Scientist: The target is a bacterial RidA family protein: MSSSQHPYSLAFEKDGVVYISGATSIDYATHQPVEGDAQAVDAALDEVERRLRSVGLELRHIVKATYFLVDLGLREHANRQFETRFQDPRPARTVVGVAANPYGGKCVIDVIAHR

The starting antibody Fv, numbered sequentially along each chain, is: VH: QVQLQQSGADLVRPGASVKLSCTASGFTITESSIHWVKQRPEQGLEWIGRIDPEDGDTKYAPKFQDKATLTADTSSNTAYLQLSSLTSEDTAVYYCGRGFNFDSWGQGTTLTVSS VL: DIVMTQSQKLMSTSVGDRVSITCKASQIVNKNVAWYQQKPGQSPKPLIYLASNRFTGVPDRFTGSGSGTDFTLTINNVQSDDLADYFCLQFYSSLLTFGAGTKLELK

Computed backbone of the complex, before any changes:
């Protein structure tokens, strides 16, 4: 499969509010899950950032982030990201443990941003 | 302005325990992890551990697992480093720092362990 | 533990020079590296986070670069006020580690 279409938008904007589909901690060229706990959490946020940039936004525009983690032990890496990748005020955040993510990814992040 | 104010210099006898304090101003300590670092003369910076004051979670470097205890008192906006069974090897300057990227450092507390 | 190696312990330079201080991680740490300046009798001062972002108030003659395992702090147009010890830090793993430091002095 040389390309894919999704039955949903990767980024959707209405009235200056941008909704980013859940970004999975995979290598998007191979669709293989990213190994390593910190590396997976980083990869998911990096994909969120890429999707935001595709519509002219940056991480600072995020107002809400939701983290779906296959192991809540990964939460410390989400905290590291919030302490290092965001300036005050930091986005609102939800973290939940899940049984699985698509492609076997350790982490999925979705966000709501304002232009 | 974000500041971390540490307790004053201390001179203690071998075998005793000491509790060093780090009081935050300009932010609430539950907003960030608080880290502790040891620096001996002519030696580098050694990470001791961190506390997440929001839920009391701690992590220690293996070398300090049986030496250091990290606590926080959110009502006084203060983090603490307790060092036990002091020896001359514990003579050092101790710093506290805010967050995984140490975007703010305390002024340091000089601890001298001497018979 | 991730070892952060600063192979140059002492570097001599002249005012106006360009100096590059290196730091190598024993394993991949992505961009989760920071740099600090420390002068005698003072606490460390934040310079760079996430490999290349300057902390507020840091002059633009300080630049950071690198990703993965190899990181560089570059000081352009060295000033006498830049004479200090410089440390890298990795904050990729849950066990943080510092480099041993590089002292910058005038010739």
């Amino acid at each position: 499969m040389s390309s894919s279409q999704h039955p949903y938008s990767l980024a959707f904007e209405k009235d200056g509010v941008v909704y980013i589909s859940g970004a999975t901690s995979i290598d998007y060229a191979t669709h293989q899950p990213v190994e390593g706990d910190a590396q997976a959490v980083d990869a998911a946020l990096d994909e969120v950032e890429r999707r935001l940039r595709s519509v002219g936004l940056e991480l600072r525009h995020i107002v809400k982030a939701t983290y779906f983690l296959v192991d809540l032990g990964l939460r410390e890496h989400a905290n590291r990201q919030f302490e290092t990748r965001f300036q005050d005020p930091r986005p609102a955040r939800t973290v939940v443990g899940v049984a699985a993510n698509p492609y076997g990814g350790k982490c999925v992040i979705d966000v709501i941003a304002h232009r | 302005q974000v500041q971390l104010q540490q307790s004053g210099a201390d001179l203690v006898r071998p075998g005793a325990s000491v509790k060093l304090s780090c009081t935050a101003s300009g932010f609430t300590i539950t907003e960030s992890s608080i880290h502790w670092v040891k620096q001996r003369p002519e030696q580098g910076l050694e990470w001791i551990g961190r506390i997440d004051p929001e839920d009391g979670d701690t992590k220690y470097a293996p070398k300090f697992q049986d030496k250091a205890t990290l606590t926080a008192d959110t009502s006084s906006n203060t983090a603490y480093l307790q060092l036990s069974s002091l020896t001359s090897e514990d003579t050092a300057v101790y710093y506290c720092g805010r967050g995984f990227n140490f975007d703010s450092w305390g002024q340091g507390t000089t601890l001298t362990v001497s018979s | 533990d991730i070892v952060m190696t600063q192979s140059q312990k002492l570097m001599s330079t002249s005012v106006g020079d360009r100096v590059s201080i290196t730091c190598k991680a024993s394993q991949i740490v992505n961009k989760n590296v920071a740099w600090y300046q420390q002068k005698p009798g003072q606490s460390p001062k934040p310079l760079i986070y996430l490999a290349s972002n300057r902390f507020t108030g840091v002059p633009d003659r300080f630049t950071g670069s690198g990703s993965g395992t190899d990181f560089t702090l570059t000081i352009n147009n060295v000033q006498s006020d830049d004479l200090a010890d410089y440390f890298c830090l990795q904050f990729y793993s849950s066990l943080l580690t510092f480099g041993a430091g590089t002292k910058l002095e005038l010739k």

Colleague: Nothing here is measured in a lab; every structure and outcome comes from a computer prediction.

Scientist: What is the effect on binding of heavy-chain serine 33 to glycine with arginine 50 to histidine?

Colleague: Very unfavourable, as predicted. Ser33 in CDR-H1 hydrogen-bonds to target Glu83 through both backbone and side chain, while Arg50 in CDR-H2 only grazes target Glu76. The variant has no reliable pose. Losing the serine hydroxyl is a plausible cause, but the two mutations are not separated.

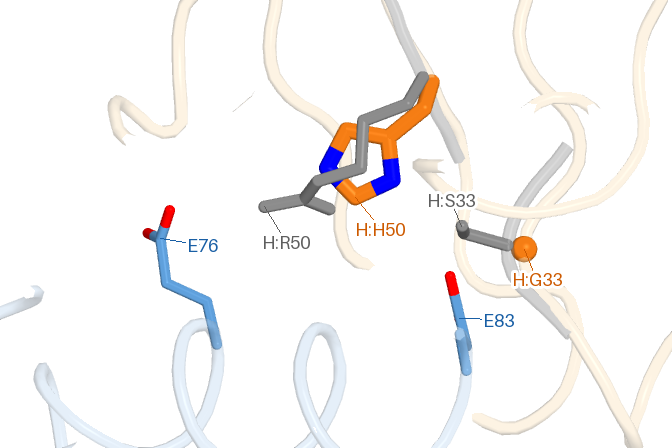
Heavy-chain serine 33 to glycine and arginine 50 to histidine, overlaid on the earlier pose, with old side chains gray, new ones orange and target Glu76 and Glu83 blue. Throughout, dashed lines are the polar contacts of just the one model drawn; the discussion ignores those that don't recur across predictions.

Scientist: How does heavy-chain phenylalanine 100 to leucine alter recognition?

Colleague: Predicted recognition worsens sharply. Phe100 in CDR-H3 lies against target Arg80 and Glu83, and its backbone hydrogen-bonds to Glu83. With leucine, the antibody cannot be placed confidently. A flat ring probably covers those long side chains better than a branched group does.

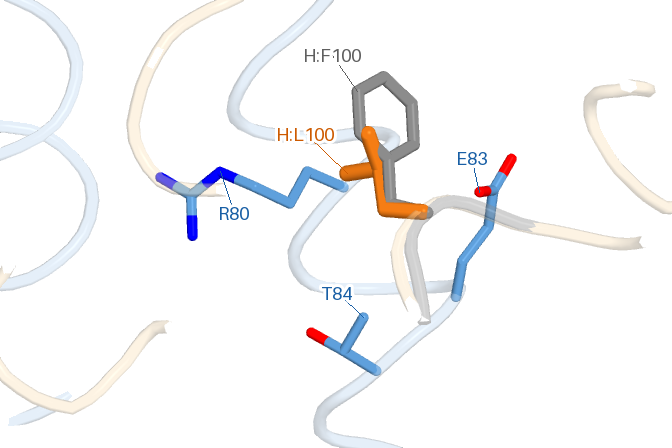
Heavy-chain phenylalanine 100 to leucine, overlaid on the earlier pose beside target Arg80, Glu83 and Thr84.

Scientist: Where does light-chain tyrosine 49 to serine rank?

Colleague: Far below the reference in predicted binding. This framework tyrosine only brushes target Thr84 and Gln87, yet serine leaves no dependable pose. Such light contact does not explain the loss; the ring may support neighbouring loops.

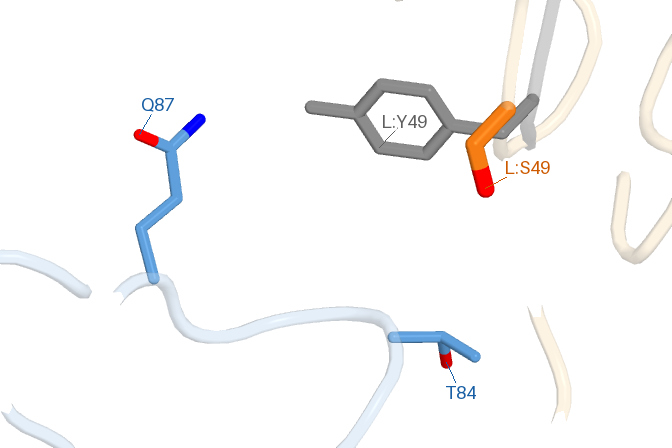
Light-chain tyrosine 49 to serine, near target Thr84 and Gln87.

Scientist: Does heavy-chain asparagine 101 to tyrosine make a better binder?

Colleague: No, a much poorer one is predicted. Asn101 in CDR-H3 rests against target Thr84, and tyrosine yields no convincing complex. The ring may be too large for that spot.

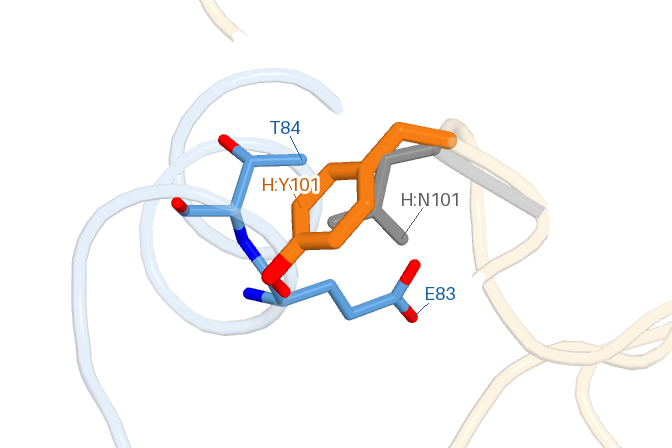
Heavy-chain asparagine 101 to tyrosine, overlaid on the earlier pose beside target Glu83 and Thr84.

Scientist: What is the effect of heavy-chain phenylalanine 100 to leucine with asparagine 101 to valine?

Colleague: Predicted binding suffers badly. Both residues that lie along target Arg80, Glu83 and Thr84 change, and the pose is again uncertain. Leucine alone is already damaging, so we learn only that valine does not rescue it.

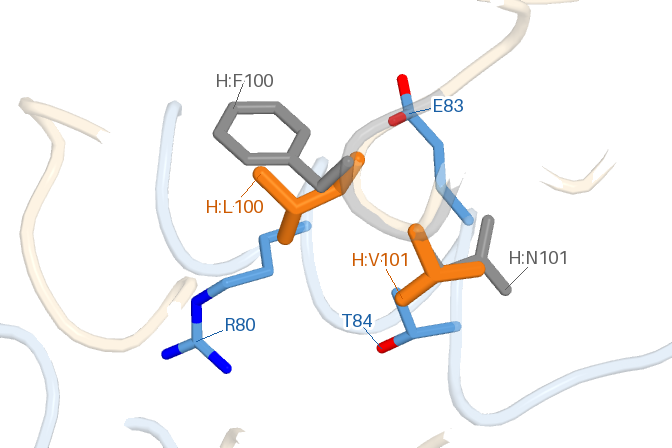
Heavy-chain phenylalanine 100 to leucine and asparagine 101 to valine, overlaid on the earlier pose beside target Arg80, Glu83 and Thr84.

Scientist: What does light-chain tyrosine 49 to proline do to recognition?

Colleague: It is predicted to worsen greatly. The faint contact with target Thr84 and Gln87 gives way to no trustworthy pose. Proline could distort the framework, but serine fares as badly, so the missing tyrosine may be the common cause.

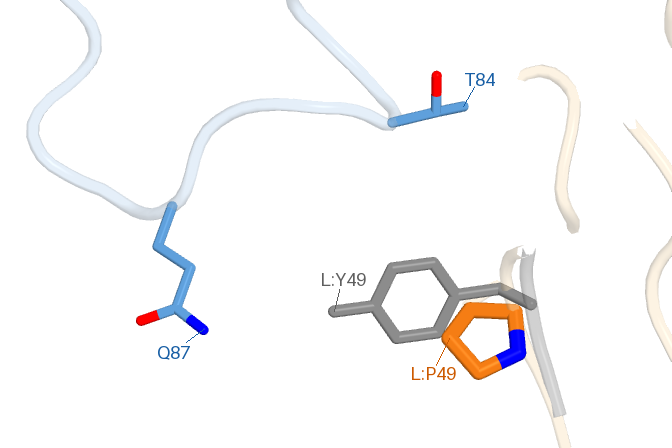
Light-chain tyrosine 49 to proline, overlaid on the earlier pose near target Thr84 and Gln87.

Scientist: How does light-chain asparagine 32 to glutamine with tyrosine 92 to leucine rank?

Colleague: About level in predicted binding, so the starting design remains the reference. In CDR-L1, Gln32 keeps the asparagine's hydrogen bond to target Asp42. In CDR-L3, Leu92 sits against target Ala38 and Gln39 as tyrosine does. Each seems to do its predecessor's job.

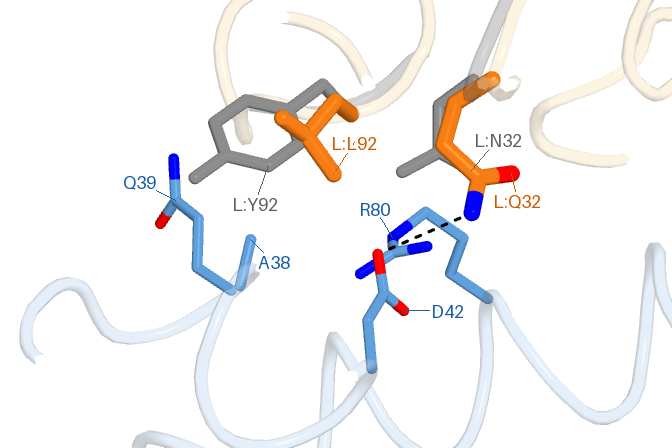
Light-chain asparagine 32 to glutamine and tyrosine 92 to leucine, with target Ala38, Gln39, Asp42 and Arg80.

Scientist: Is the heavy-chain glycine 99 to alanine version a better binder?

Colleague: Yes, by the prediction, and it becomes the reference. Gly99 in CDR-H3 hardly reaches target Glu83, whereas alanine packs against it. The methyl probably fills a small gap and may steady the loop. The gain comes despite heavy-chain Glu54 losing its salt bridge to target Arg75.

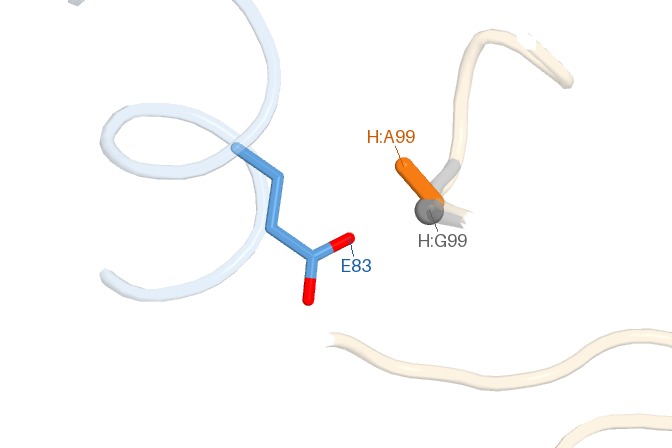
Heavy-chain glycine 99 to alanine, beside target Glu83.

Scientist: How does heavy-chain phenylalanine 100 to tryptophan affect binding?

Colleague: Predicted binding suffers heavily. Tryptophan keeps the contacts with target Arg80 and Glu83, but light-chain Asn30, Phe91 and Tyr92 lose theirs with target Asp42, Arg80 and Ala38, respectively. Heavy-chain Arg98 gains a salt bridge to target Asp88 while nearing the like-charged Arg90. In this setting, the larger ring seems to shift the antibody at the light chain's expense.

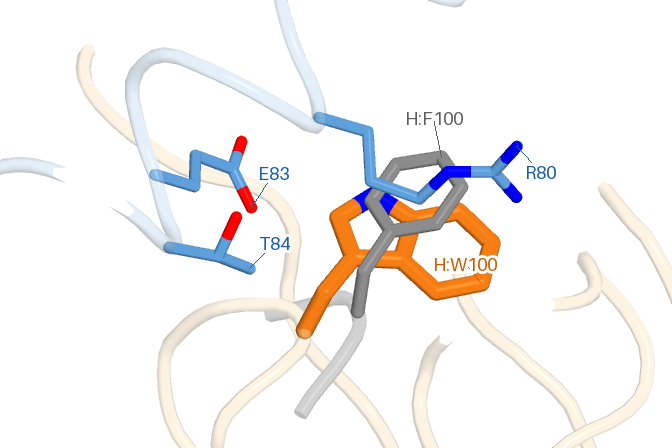
Heavy-chain phenylalanine 100 to tryptophan, with target Arg80, Glu83 and Thr84.

Scientist: How does light-chain tyrosine 92 to asparagine change recognition?

Colleague: Predicted recognition improves, making this the reference. Tyrosine packs against target Ala38 and Gln39 and, in the outgoing reference, hydrogen-bonds to the Gln39 backbone. Asparagine only skims that area, but the backbones of light-chain Ile28 and Phe91 gain hydrogen bonds to target Gln39 and Arg80, respectively. A smaller residue may let the loops settle closer.

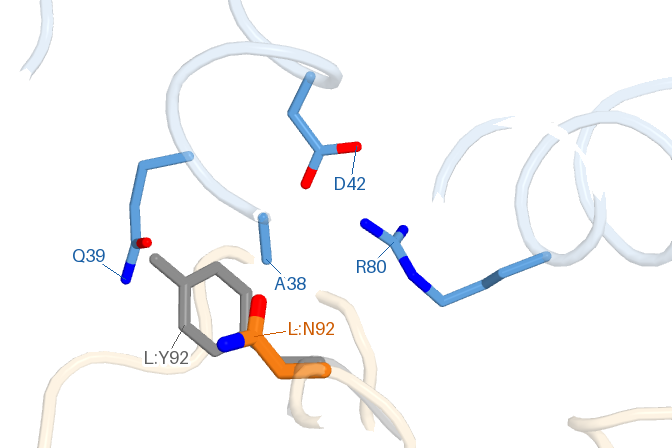
Light-chain tyrosine 92 to asparagine, with target Ala38, Gln39, Asp42 and Arg80.

Scientist: Where does heavy-chain aspartate 52 to tyrosine with phenylalanine 100 to tryptophan rank?

Colleague: Above the reference in predicted binding, and both carry forward. Asp52 in CDR-H2 sits near target Glu83, acid against acid; tyrosine removes that likely repulsion and packs against target Asn79. Trp100 keeps the phenylalanine's contacts and adds target Glu76. Heavy-chain Asp55 loses its salt bridge to target Arg75, and light-chain Phe91 its backbone bond to Arg80.

Scientist: Why does tryptophan fare differently this time?

Colleague: It now has both heavy-chain Tyr52 and light-chain Asn92 for company. Either might help accommodate it, or Tyr52 might outweigh its cost. This round cannot assign the credit.

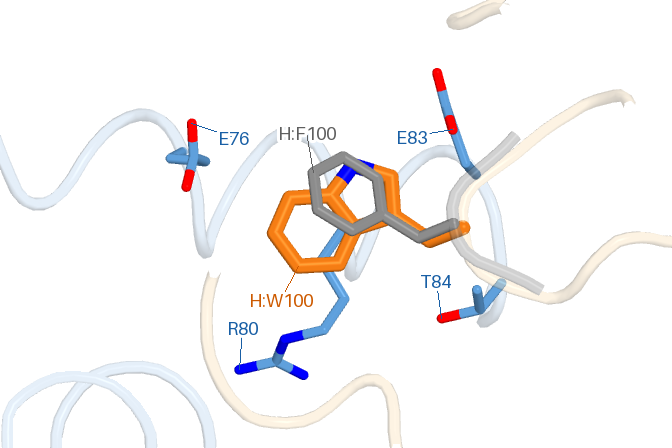
Heavy-chain phenylalanine 100 to tryptophan, with target Glu76, Arg80, Glu83 and Thr84.

Scientist: Does light-chain phenylalanine 91 to tyrosine give a better binder?

Colleague: No, they are predicted to be on par, and phenylalanine stays. Either ring in this CDR-L3 position lies against target Arg80 and Thr84, and the hydroxyl appears to add nothing.

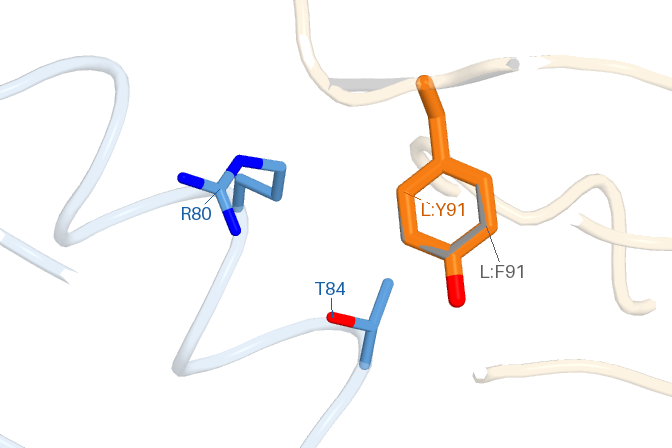
Light-chain phenylalanine 91 to tyrosine, beside target Arg80 and Thr84.

Scientist: What is the effect of heavy-chain glutamate 31 to tryptophan?

Colleague: Predicted binding is essentially unaltered, so glutamate stays. This CDR-H1 residue hydrogen-bonds to target Arg90 through its backbone, which tryptophan does equally well.

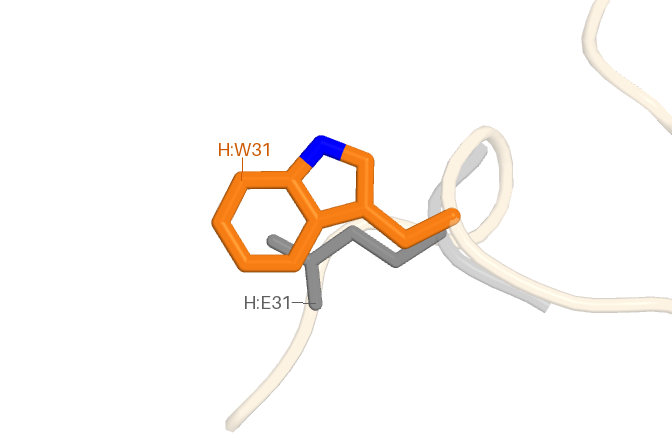
Heavy-chain glutamate 31 to tryptophan, with no target residue close enough to be drawn.

Scientist: How is recognition altered by heavy-chain tryptophan 100 to phenylalanine with asparagine 101 to serine?

Colleague: It worsens markedly in the prediction. Phenylalanine keeps the contacts with target Glu76, Arg80 and Glu83, but serine largely loses the asparagine's hold on target Thr84, which light-chain Leu50 now packs against. That makes serine the likelier culprit, though it is not isolated. With the tyrosine result, it suggests heavy-chain position 101 needs a close fit.

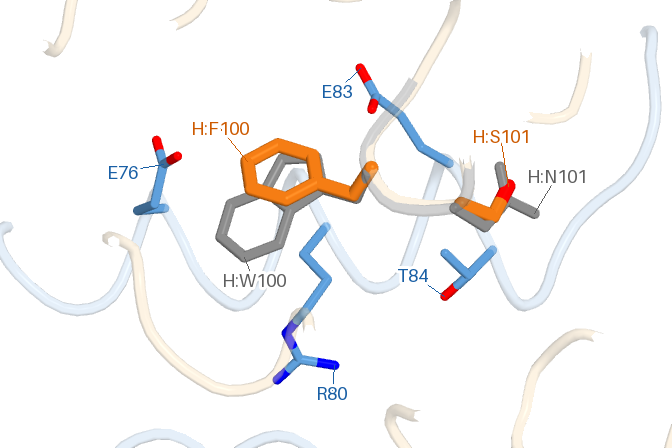
Heavy-chain tryptophan 100 to phenylalanine and asparagine 101 to serine, with target Glu76, Arg80, Glu83 and Thr84.

Scientist: How does light-chain tyrosine 49 to phenylalanine with serine 94 to phenylalanine rank?

Colleague: Far below the reference in predicted binding. Tyr49 by now hydrogen-bonds to target Gln87, which phenylalanine cannot do. In CDR-L3, Ser94's hydrogen bond to target Glu76 is replaced by a ring against Glu76, His77 and Arg80. Heavy-chain Trp100 loses Glu76, and light-chain Ile28 and Asn30 lose their bonds to target Gln39 and Asp42. Light-chain Phe91 regains its bond to Arg80, and heavy-chain Arg98 again approaches target Asp88 and Arg90. Crowding, the missing hydroxyls or both could be responsible.

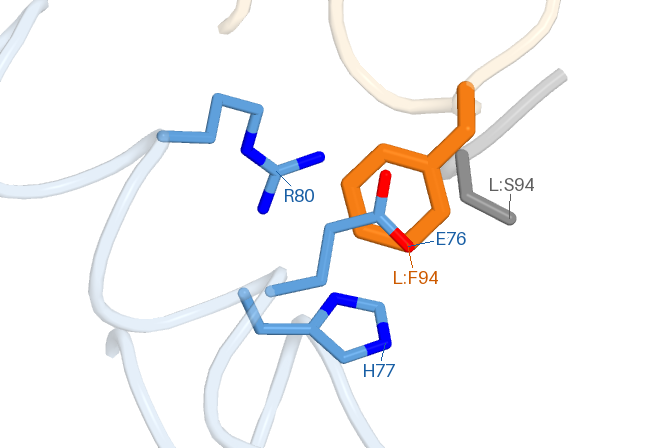
Light-chain serine 94 to phenylalanine, with target Glu76, His77 and Arg80.

Scientist: Does light-chain asparagine 92 to serine with serine 94 to proline make a better binder?

Colleague: Yes, it is predicted to, and it becomes the reference. Ser92 stays in light contact with target Ala38, Gln39, His77 and Arg80, no longer reaching Asp42. Pro94 trades the hydrogen bond to target Glu76 for packing against Glu76 and His77. Its compact ring may fit there and stiffen the loop, but either mutation could supply the gain.

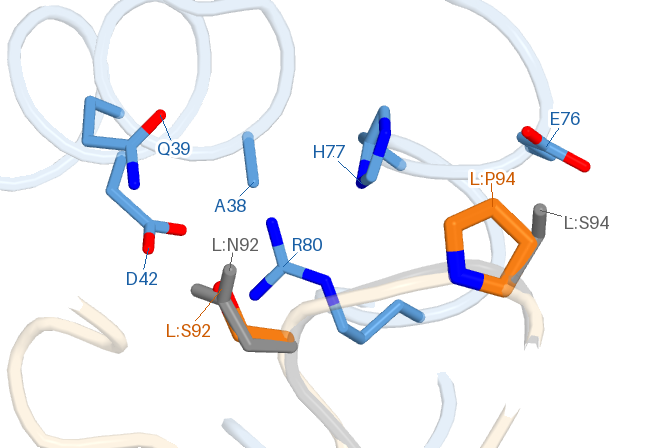
Light-chain asparagine 92 to serine and serine 94 to proline, with target Ala38, Gln39, Asp42, Glu76, His77 and Arg80.

Scientist: What effect does light-chain asparagine 30 to aspartate have?

Colleague: Unfavourable: predicted binding suffers. Asn30 in CDR-L1 rests on target Gln39 and hydrogen-bonds to Asp42. Aspartate loses both contacts and puts a negative charge beside that acid. Light-chain Phe91 recovers its backbone bond to target Arg80, apparently too little to compensate.

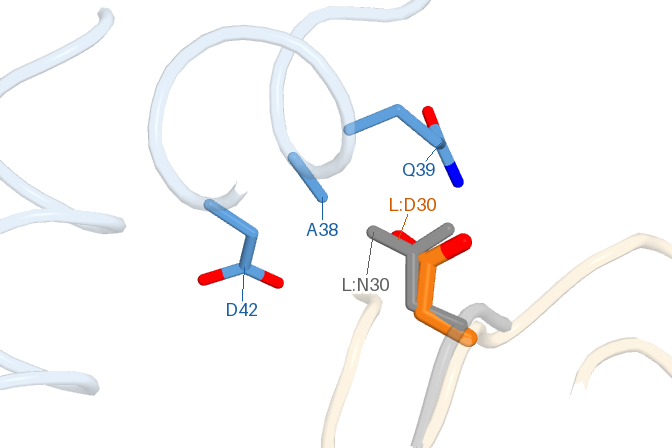
Light-chain asparagine 30 to aspartate, with target Ala38, Gln39 and Asp42.

Scientist: Which design is best overall?

Colleague: The one carrying heavy-chain Tyr52, Ala99 and Trp100 with light-chain Ser92 and Pro94. It is predicted to bind far better than the start, with a confidently modelled interface: VH: QVQLQQSGADLVRPGASVKLSCTASGFTITESSIHWVKQRPEQGLEWIGRIYPEDGDTKYAPKFQDKATLTADTSSNTAYLQLSSLTSEDTAVYYCGRAWNFDSWGQGTTLTVSS VL: DIVMTQSQKLMSTSVGDRVSITCKASQIVNKNVAWYQQKPGQSPKPLIYLASNRFTGVPDRFTGSGSGTDFTLTINNVQSDDLADYFCLQFSSPLLTFGAGTKLELK

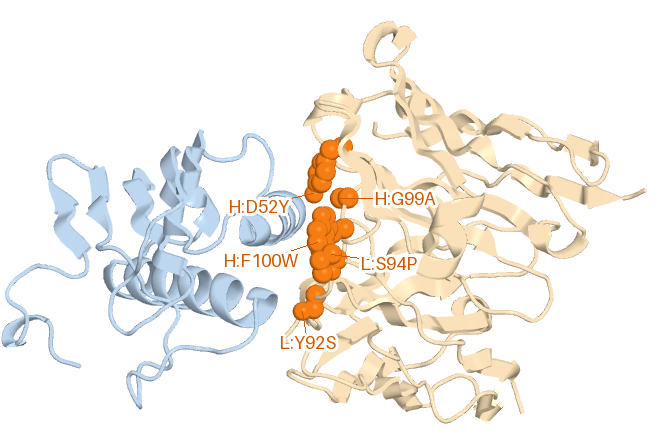
The whole final complex, with the target pale blue, the binder pale orange and side chains that differ from the start as orange spheres.

Scientist: What does this target want from a binder?

Colleague: The predictions favor close packing along its helical stretch from Glu76 to Thr84. Target Glu83 takes hydrogen bonds from heavy-chain Ser33 and the backbone of residue 100, plus packing from Ala99. Target Arg80 suits aromatic rings at heavy-chain 100 and light-chain 91, with tryptophan at 100 depending on its surroundings. Heavy-chain Tyr52 covers target Asn79, Asn101 fits Thr84, and Lys59 forms a salt bridge with Glu76.

On the light chain, they favor neutral amides at 30 and 32 facing target Asp42, a small polar residue at 92, proline at 94 in combination with Ser92, and tyrosine kept at 49. They argue against acids near target Asp42 and probably Glu83, against leucine at heavy-chain 100 or replacing Asn101, and against added bulk that costs the light chain its contacts.